# Designing an antibody against phosphinothricin acetyltransferase, one mutation at a time

The target is phosphinothricin acetyltransferase, a bacterial enzyme.

Target sequence: MSILIRAAKLEDIPVILEINNYEILQTTVNYDIVPKTLEEQENWIHQKENAGFPILVAEINGRVEGFAFYGTFRPKYGYRFTVEHSVYIGPDSRGKGLGRKLMEQLIGIAKEAGYHSMVGGIDSSNLGSLEFHRKLGFREVGRFKEIGHKFDKWLDLIFVQLLLEESN

Starting antibody, numbered sequentially along each chain: VH: EVQLVESGGGLVQPGGSLRLSCAASGFIYNNFYIHWVRQAPGKGLEWVASILMYDGSTSYADSVKGRFTISADTSKNTAYLQMNSLRAEDTAVYYCARTGYRSPWNPGVIAYWGQGTLVTVSS VL: DIQMTQSPSSLSASVGDRVTITCRASQSIIDNLAWYQQKPGKAPKLLIYSAFRLKSGVPSRFSGSRSGTDFTLTISSLQPEDFATYYCQQTYSSPYTFGQGTKVEIK

Predicted structure:
Amino acid sequence: MSILIRAAKLEDIPVILEINNYEILQTTVNYDIVPKTLEEQENWIHQKENAGFPILVAEINGRVEGFAFYGTFRPKYGYRFTVEHSVYIGPDSRGKGLGRKLMEQLIGIAKEAGYHSMVGGIDSSNLGSLEFHRKLGFREVGRFKEIGHKFDKWLDLIFVQLLLEESN
Amino acid sequence: EVQLVESGGGLVQPGGSLRLSCAASGFIYNNFYIHWVRQAPGKGLEWVASILMYDGSTSYADSVKGRFTISADTSKNTAYLQMNSLRAEDTAVYYCARTGYRSPWNPGVIAYWGQGTLVTVSS
Amino acid sequence: DIQMTQSPSSLSASVGDRVTITCRASQSIIDNLAWYQQKPGKAPKLLIYSAFRLKSGVPSRFSGSRSGTDFTLTISSLQPEDFATYYCQQTYSSPYTFGQGTKVEIK
């Protein structure tokens, strides 16, 4: 089994779309409700990369099975050293180390770009993702009660944080 | 590991041309800037030009506009500085320099430096 | 163009001294200011970016500060390896201009 982490290419967009829309339609990993079109996904990739934010994909045996990215946490100047990330692994490829390899590279990119902090929002019922992030060194820093609504349920969002600078 | 390999320096007569190359490696993501920074003998640092490797957008110091052209070959991860109409005051060590991965606030922040290549413009 | 006026042009100091170097921008650059160290015959090395943020691996005796358009590099206790030339650079907008440099020499 060979795992490759690389920057996303235009040819990856159909599989990124498939992974993204699965989560939009089937889970609370993503609080979006309306599936994306191919054109919307293409525009999103161009906008992220034109703004200087990375999109990484993970391949198993030449097939893209996951992706991760970061972007602006909030658009106020004081937040400029903080990014918010997302990581998505296809349902058939979980437990194979893809998420860890994706996040290790994404964290490395954020560090080399000079960011200080990486945050992420995780649905409170997603215990697997919470434990995954804890193992990577993220710490829970807050809980927003009933901030989301999907599948006729109110959802709690847990924020996790990783400080990116190493102590000197 | 990040590596920057400069080449193409040498002796050239005034009015001549020279092309410098900077091969970059040790990255998985090409959204960063390459800069050229020069240092005349016994003098300080002078920013010359930059290119964003991602999209090829460029900028130049006034002292070199119209004479120098920075470009990139993304398939080779190499930036070039074409120097035309060279003058004695262009004599310097030319450093290839690289930012970290792009962020909104780091386009000018030089995280990595090559070892430099000497350009001498003399009769 | 944003001009960077660095002072002093040189200074003499002893090991253990507190050293300060200043750099003034000709207009606001917010905190978009980098400091570099250069030893003879070598390429420069990034010390500080965004006025106050220490590059990974740089000793904590180096620090940066800002007051308006005035920026300061401080070495709290000078070490033998700190004798070098220091440059500021505005990183706000191209052309990304440097200060003239400050040579720190042994007394």
């Amino acid at each position: 089994m060979s795992i490759l982490i690389r920057a996303a290419k235009l040819e990856d967009i159909p599989v990124i779309l498939e992974i993204n829309n699965y989560e939009i339609l089937q889970t609370t990993v993503n609080y979006d409700i309306v599936p994306k079109t191919l054109e919307e996904q293409e525009n999103w990739i161009h906008q992220k990369e034109n703004a200087g934010f990375p999109i990484l994909v993970a391949e198993i045996n030449g097939r893209v099975e996951g992706f991760a990215f970061y972007g602006t946490f909030r658009p106020k100047y004081g937040y400029r050293f903080t990014v918010e990330h997302s990581v998505y692994i296809g349902p058939d490829s979980r437990g194979k180390g893809l998420g860890r390899k994706l996040m290790e590279q994404l964290i490395g990119i954020a560090k080399e770009a000079g960011y200080h902090s990486m945050v992420g929002g995780i649905d409170s019922s997603n215990l697997g993702s919470l434990e995954f992030h804890r193992k990577l060194g993220f710490r829970e820093v807050g809980r927003f009660k009933e901030i989301g609504h999907k599948f006729d349920k109110w959802l709690d969002l847990i924020f996790v944080q990783l400080l990116l600078e190493e102590s000197n | 590991e990040v590596q920057l390999v400069e080449s193409g320096g040498g002796l050239v007569q005034p009015g001549g041309s020279l092309r410098l190359s900077c091969a970059a490696s040790g990255f998985i993501y090409n959204n960063f800037y390459i800069h050229w920074v020069r240092q005349a003998p016994g003098k300080g640092l002078e920013w010359v030009a930059s290119i964003l490797m991602y999209d090829g957008s460029t900028s130049y110091a006034d002292s070199v506009k119209g004479r120098f052209t920075i470009s990139a070959d993304t398939s080779k991860n190499t930036a070039y500085l074409q120097m035309n109409s060279l003058r004695a005051e262009d004599t310097a060590v030319y450093y290839c320099a690289r930012t970290g991965y792009r962020s909104p606030w780091n386009p000018g922040v030089i995280a990595y430096w090559g070892q430099g290549t000497l350009v001498t413009v003399s009769s | 163009d944003i001009q960077m006026t660095q002072s002093p042009s040189s200074l003499s100091a002893s090991v253990g001294d507190r050293v300060t170097i200043t750099c003034r921008a000709s207009q606001s650059i917010i905190d978009n200011l980098a400091w570099y160290q250069q030893k003879p015959g070598k390429a420069p090395k990034l010390l500080i970016y965004s006025a106050f943020r220490l590059k990974s691996g740089v000793p904590s005796r180096f620090s940066g500060s800002r007051s308006g358009t005035d920026f300061t590099l401080t070495i709290s206790s000078l070490q033998p390896e700190d004798f070098a030339t220091y440059y500021c650079q505005q990183t706000y907008s191209s052309p990304y201009t440097f200060g003239q440099g400050t040579k720190v020499e042994i007394k």

Every structure and every binding effect described here is computed, not measured in a laboratory.

## Trial 1: VL Y49E

The first mutation is Y49E in VL, at a framework position beside the second light-chain loop. The calculation is indifferent to it: the variant ranks about level with the starting design, which stays the best design so far.

Y49 rests its aromatic ring against the target's G114. E49 is smaller and charged, and only just reaches that glycine. Since G114 has no side chain to grip, the ring was probably contributing little there.

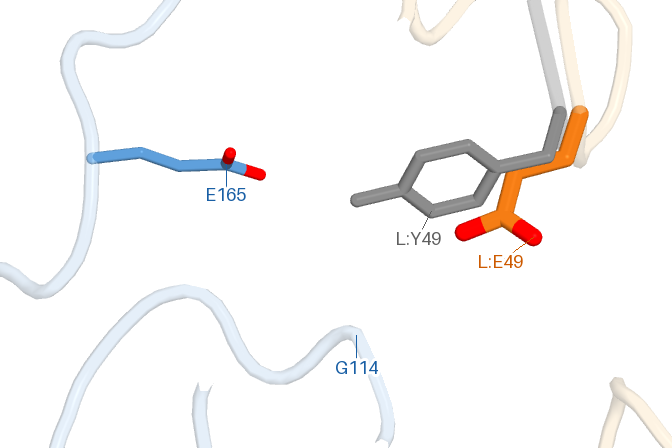
VL Y49E near the target's G114 and E165, with the old side chain in gray, the new one in orange and the target's residues in blue. The close-ups each come from a single predicted structure, whose polar contacts are dashed; some don't hold up in repeat predictions, and the text doesn't count them.

## Trial 2: VH G100P, VL Y49E and VL S50T

Y49E returns, now joined by G100P in the third heavy-chain loop (CDR-H3) and S50T in CDR-L2. Together they are expected to enhance affinity, and all three are carried forward.

At VH 100, glycine has only a marginal contact with the target's E112, while proline lies firmly against it. T50 keeps the contact that S50 had with the target's F81, and E49 again only grazes G114. Elsewhere, VH I28 gains contacts with the target's I5 and R6, and the backbone of VH Y101 gains a hydrogen bond to E112.

Y49E alone was neutral, so the gain probably depends on G100P, S50T or the combination. The added nonpolar surface of proline is a plausible contributor, but no variant separates it from S50T.

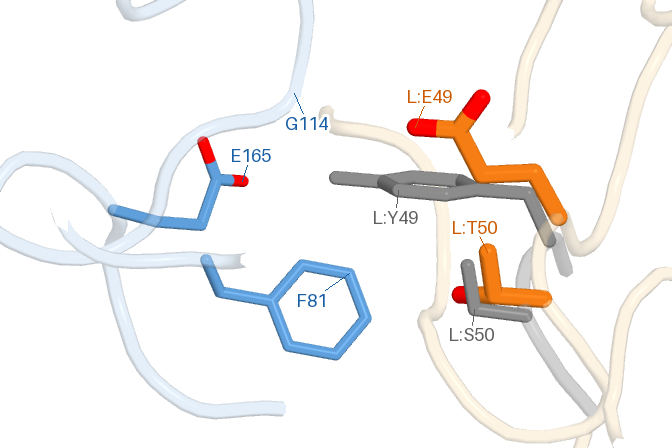
VL Y49E and S50T, with the target's F81, G114 and E165.

## Trial 3: VH P100D and VH Y101F

Two neighbors in CDR-H3 change: the newly acquired P100 becomes aspartate, and Y101 becomes phenylalanine. The calculation strongly disfavors the pair, and neither mutation is kept.

Before the change, P100 sits against the target's E112, and Y101 covers I109, E112 and A113 while its backbone hydrogen-bonds to E112. With D100 and F101, the model cannot settle on a reliable placement for the antibody, so there are no new contacts to interpret. One likely problem is charge, because D100 would bring a second negative group close to E112. F101 also loses the tyrosine's hydroxyl, and the trial cannot divide the blame.

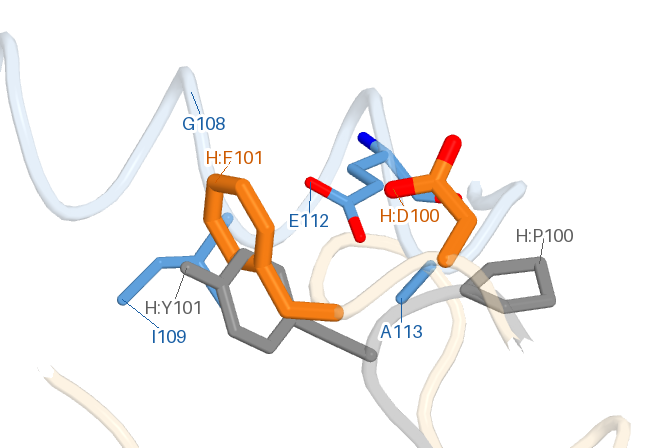
VH P100D and Y101F laid onto the earlier design's pose, near the target's G108, I109, E112 and A113.

## Trial 4: VH I110L and VH Y112W

These mutations sit near the end of CDR-H3. I110L swaps one greasy side chain for another of the same size, and Y112W replaces one aromatic ring with a larger one. The pair ranks better and becomes part of the best design so far.

Position 110 has no steady contact with the target before or after. At 112, both tyrosine and tryptophan lie against the target's E112. The one listed loss is a hydrogen bond from VH Y29 to the backbone of the target's G52. Tryptophan's larger surface may help at 112, but the contact list barely changes, and the contribution of I110L is unknown.

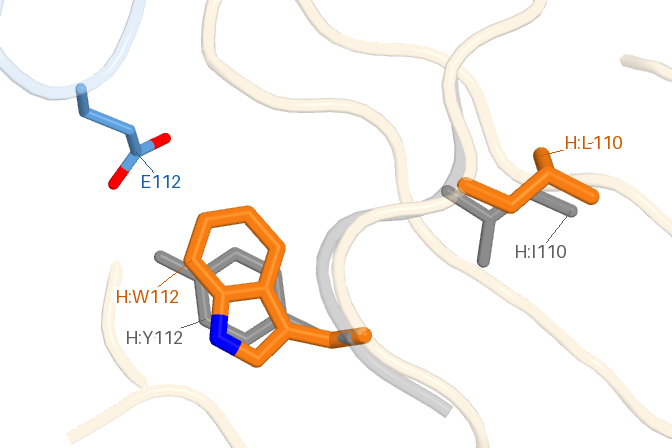
VH I110L and Y112W, with the target's E112.

## Trial 5: VH Y54H, VL R53P and VL L54Q

This trial changes Y54 in CDR-H2 along with two adjacent CDR-L2 residues, R53 and L54. The combination ranks far worse, so all three mutations are dropped.

Y54 contacts the target's E49 and hydrogen-bonds to N50; H54 keeps the first interaction and loses the second. R53 lies against the target's F81 and hydrogen-bonds to the backbone of G114, whereas P53 has no steady contact at all. L54 has only a slight contact with the target's E166, and Q54 loses even that. The damage spreads to CDR-L1, where I30 leaves the target's Y77 and D31 loses its salt bridge with R80. New contacts from VH P104 to the target's F53 and from VL F52 to G114 do not make up for this.

Proline cannot replace arginine's long, charged side chain, which probably matters here, though three simultaneous mutations leave the main cause open.

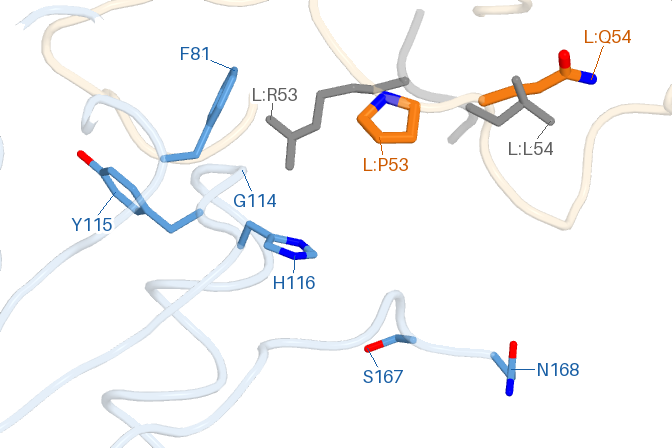
VL R53P and L54Q, with the target's F81, G114, Y115, H116, S167 and N168.

## Trial 6: VL R53L

Here R53 in CDR-L2 changes alone, this time to leucine. The mutation is expected to reduce affinity by a large margin, and arginine stays.

L53 still touches the target's F81, so the nonpolar part of the interaction survives. The hydrogen bond to the backbone of G114 does not. Contacts in CDR-H3 weaken too: Y101 leaves the target's A113, W105 leaves Y115, and N106 loses its hydrogen bond to the backbone of A113. VH P104 gains a contact with F53, and VL S56 gains a hydrogen bond to the backbone of S167.

Because this mutation stands alone, the drop belongs to position 53. The likely reason is that leucine offers grease but none of arginine's polar bonding or charge.

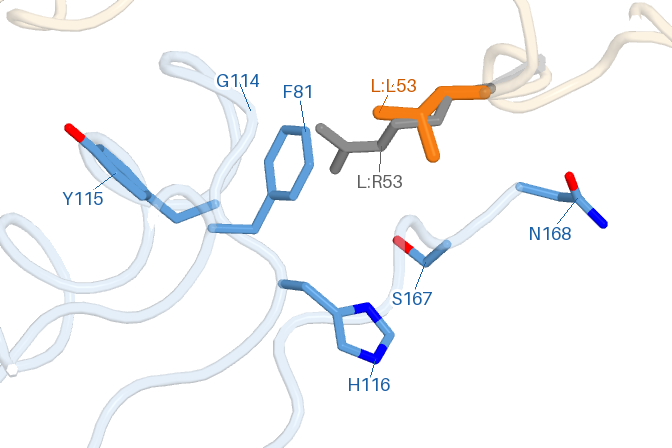
VL R53L, with the target's F81, G114, Y115, H116, S167 and N168.

## Trial 7: VH I28P and VH Y101I

I28 in CDR-H1 becomes proline, and Y101 in CDR-H3 becomes isoleucine. The pair is strongly disfavored by the calculation and goes no further.

I28 touches the target's I5, R6, Q105 and I109; P28 has no steady contact with any of them. I101, by contrast, keeps every contact listed for Y101, including the backbone hydrogen bond to E112. The clearest visible loss is therefore at 28, but giving up tyrosine's ring and hydroxyl at 101 may also cost something.

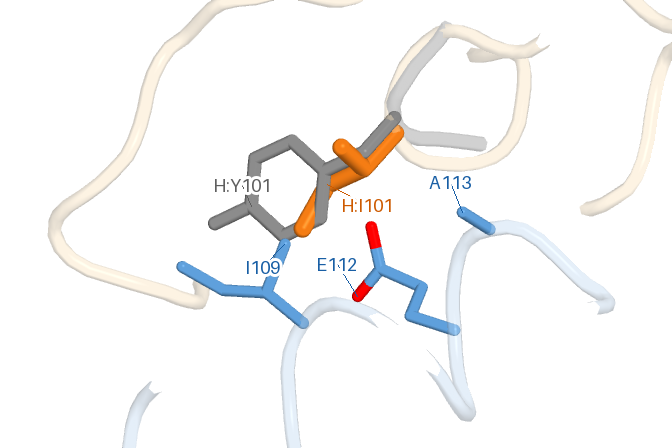
VH Y101I, with the target's I109, E112 and A113.

## Trial 8: VH R98Y

R98, at the start of CDR-H3, becomes tyrosine. This single mutation ranks far worse, and R98 is retained.

R98 forms a salt bridge with the target's E112. With Y98 in its place, the model finds no dependable pose. The simplest inference is charge: tyrosine is neutral and cannot balance the negative glutamate.

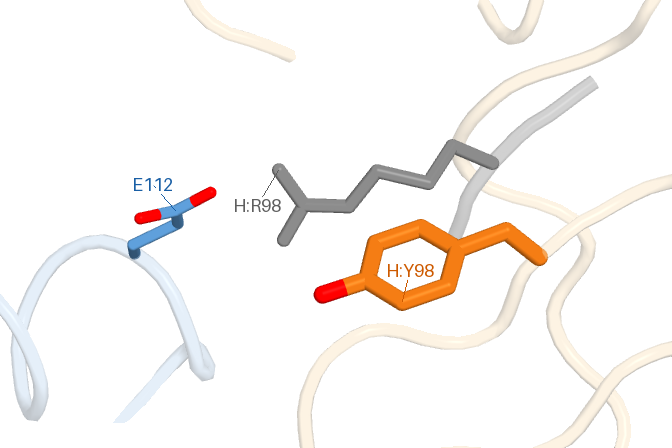
VH R98Y, with the target's E112.

## Trial 9: VH Y29R, VH R98Y and VL I30T

R98Y appears again, accompanied by Y29R in CDR-H1 and I30T in CDR-L1. The result is another large predicted loss, and the best design so far is unchanged.

Y29 contacts the target's P54 and I109, R98 bridges to E112, and I30 rests on Y77. None of the replacements has a trustworthy placement. R98Y is enough to cause a large drop by itself, so this trial says little about Y29R or I30T.

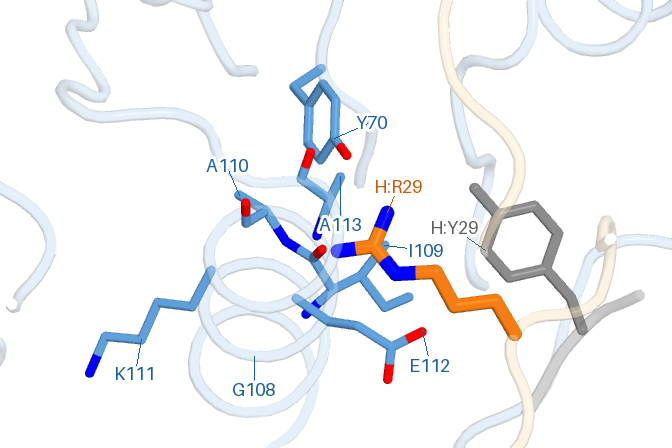
VH Y29R laid onto the earlier design's pose, near the target's Y70, G108, I109, A110, K111, E112 and A113.

## Trial 10: VH Y29K, VH R98L and VH S103R

Three heavy-chain residues change: Y29 in CDR-H1, and R98 and S103 in CDR-H3. Affinity is expected to fall sharply, and none of the mutations is adopted.

Y29 again starts against P54 and I109, and R98 starts in its salt bridge with E112. S103 touches the target's Y115 and hydrogen-bonds to the backbone of A113. The variant has no reliable pose, so the fate of these contacts is unclear. L98, like Y98, lacks the positive charge that E112 appears to favor, but the effects of Y29K and S103R cannot be separated from it.

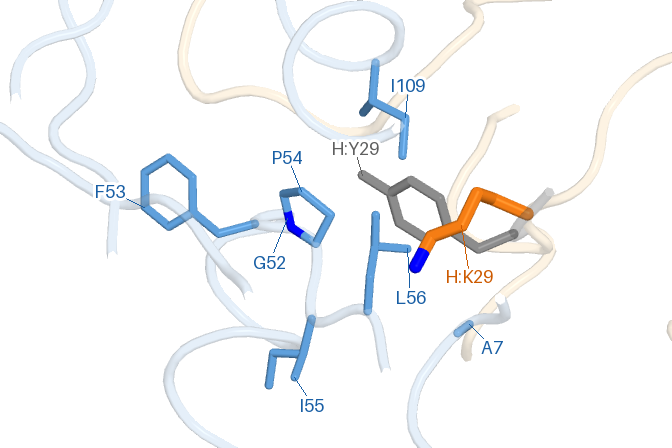
VH Y29K, with the target's A7, G52, F53, P54, I55, L56 and I109.

## Trial 11: VH Y101W

Y101 in CDR-H3 becomes tryptophan, with nothing else altered. The variant ranks worse, and tyrosine remains.

W101 still touches I109 and A113 and keeps the backbone hydrogen bond to E112. It also gains a contact with P54 and a hydrogen bond to the backbone of G52. In exchange, its side chain leaves E112, and neighboring Y29 loses I109. The bulkier ring may fit less comfortably among its neighbors, so more contacts at one residue need not mean a better interface.

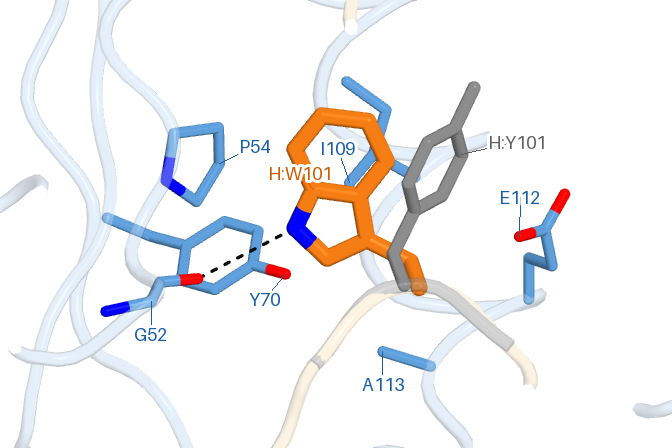
VH Y101W, with the target's G52, P54, Y70, I109, E112 and A113.

## Trial 12: VH Y29M, VH Y101D and VL E49N

This combination places methionine at 29, aspartate at 101 and asparagine at VL 49. It ranks far worse, and all three positions revert.

Y29 and Y101 both start with contacts on the target's I109, and Y101 also meets E112 and A113. E49 has only its faint contact with G114. The model offers no dependable pose for the new trio. D101 would put a negative charge near E112 and remove an aromatic ring, a likely handicap, though not one this trial isolates.

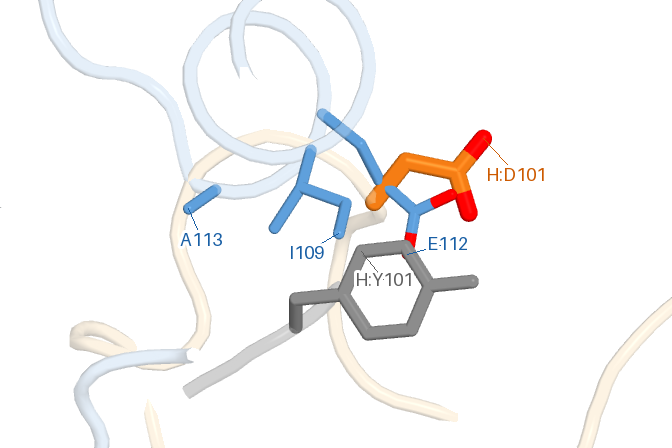
VH Y101D laid onto the earlier design's pose, near the target's I109, E112 and A113.

## Trial 13: VH Y101H and VH P104A

Both mutations lie in CDR-H3: Y101 becomes histidine, and P104 becomes alanine. The pair is expected to reduce affinity and is set aside.

H101 keeps all of Y101's contacts and even adds a side-chain hydrogen bond to E112. P104 has just a light contact with the target's Y115, which A104 loses. These contacts do not explain the lower ranking, and the trial cannot say which mutation is responsible.

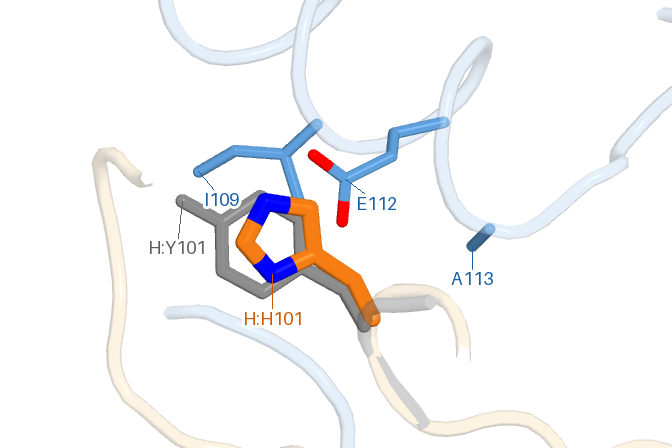
VH Y101H, with the target's I109, E112 and A113.

## Trial 14: VH N31A and VL F52N

N31 in CDR-H1 becomes alanine, and F52 in CDR-L2 becomes asparagine. The calculation disfavors the pair, so both original residues stay.

N31 hydrogen-bonds to the backbone of the target's E49; A31 has only a faint contact with G52. F52 lies against the target's N168, and N52 makes no steady contact. VH Y29 gains a hydrogen bond to the backbone of G52, which is evidently not enough. Alanine cannot make the side-chain hydrogen bond that asparagine did, but the loss of F52's ring may matter as much.

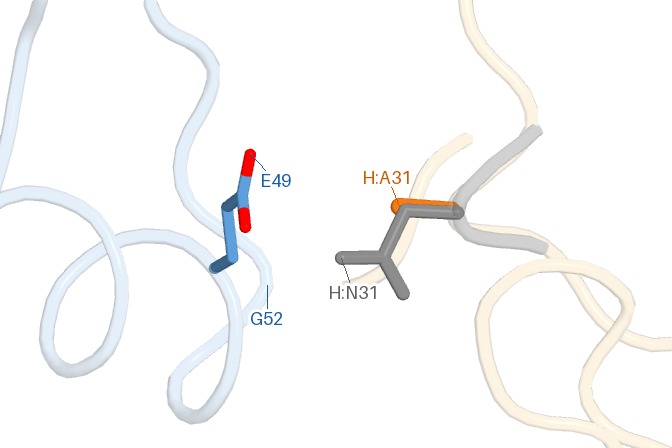
VH N31A, with the target's E49 and G52.

## Trial 15: VH V109I

V109, late in CDR-H3, becomes isoleucine, a slightly larger greasy residue. This mutation ranks better and is carried forward.

Neither V109 nor I109 of the antibody has a steady contact with the target, so the contacts do not explain the gain. An indirect effect within the antibody is possible, but nothing here demonstrates it.

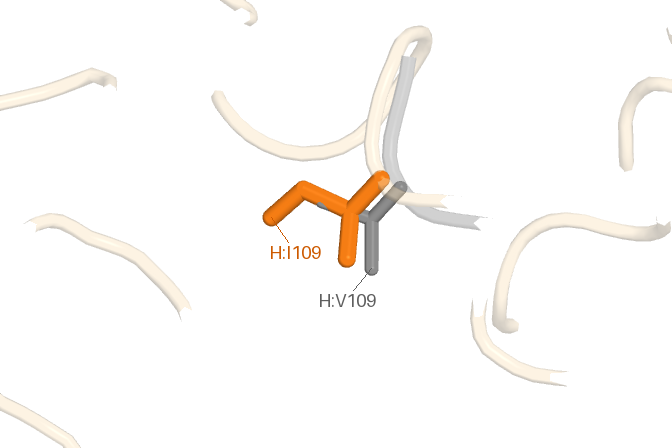
VH V109I, with no target residue close enough to be drawn.

## The final design

The best design overall carries G100P, V109I, I110L and Y112W in VH, plus Y49E and S50T in VL. It ranks far better than the starting antibody, and its modelled interface is a confident one.

Final antibody: VH: EVQLVESGGGLVQPGGSLRLSCAASGFIYNNFYIHWVRQAPGKGLEWVASILMYDGSTSYADSVKGRFTISADTSKNTAYLQMNSLRAEDTAVYYCARTPYRSPWNPGILAWWGQGTLVTVSS VL: DIQMTQSPSSLSASVGDRVTITCRASQSIIDNLAWYQQKPGKAPKLLIETAFRLKSGVPSRFSGSRSGTDFTLTISSLQPEDFATYYCQQTYSSPYTFGQGTKVEIK

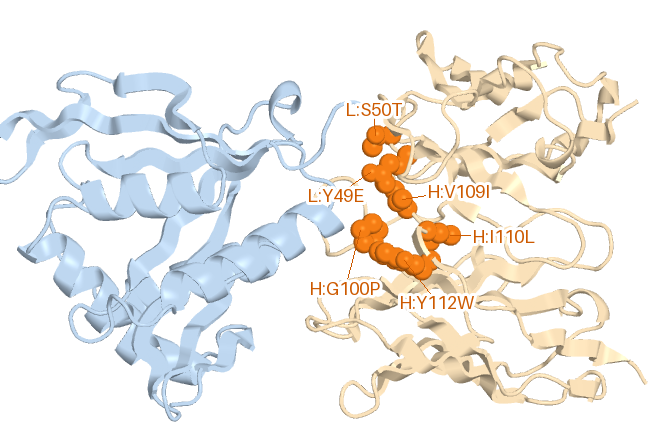
The whole final complex, with the target in pale blue, the binder in pale orange and the side chains that differ from the start as orange spheres.

## What this target wants from a binder

The predictions favor a positive charge facing the target's E112. VH R98 supplies it, and losing it alone is costly. Around the same glutamate, they also favor nonpolar or aromatic surface, as with P100 and W112, though both arrived alongside other mutations. Acidic residues at VH 100 or 101 look unwise, with the caution that each was tried only in company.

VH 101 favors tyrosine. Phenylalanine, isoleucine, tryptophan, aspartate and histidine all appear in variants that rank lower, but only tryptophan was tested alone. Several of these keep most of the contacts, so contact lists are an incomplete guide here.

On the light chain, VL 53 wants arginine, which combines reach, charge and hydrogen bonding near F81, G114 and E165. Leucine alone is a large step down, and a variant containing proline also fares far worse. VL 49 is more forgiving, since tyrosine and glutamate rank about equally.

Other positions deserve care rather than firm rules. VH I28, Y29, N31 and Y54 and VL I30 and F52 changed only in losing combinations, so keeping them is the safer choice, not a proven need. Finally, V109I shows that a residue without steady target contact can still improve the predicted ranking.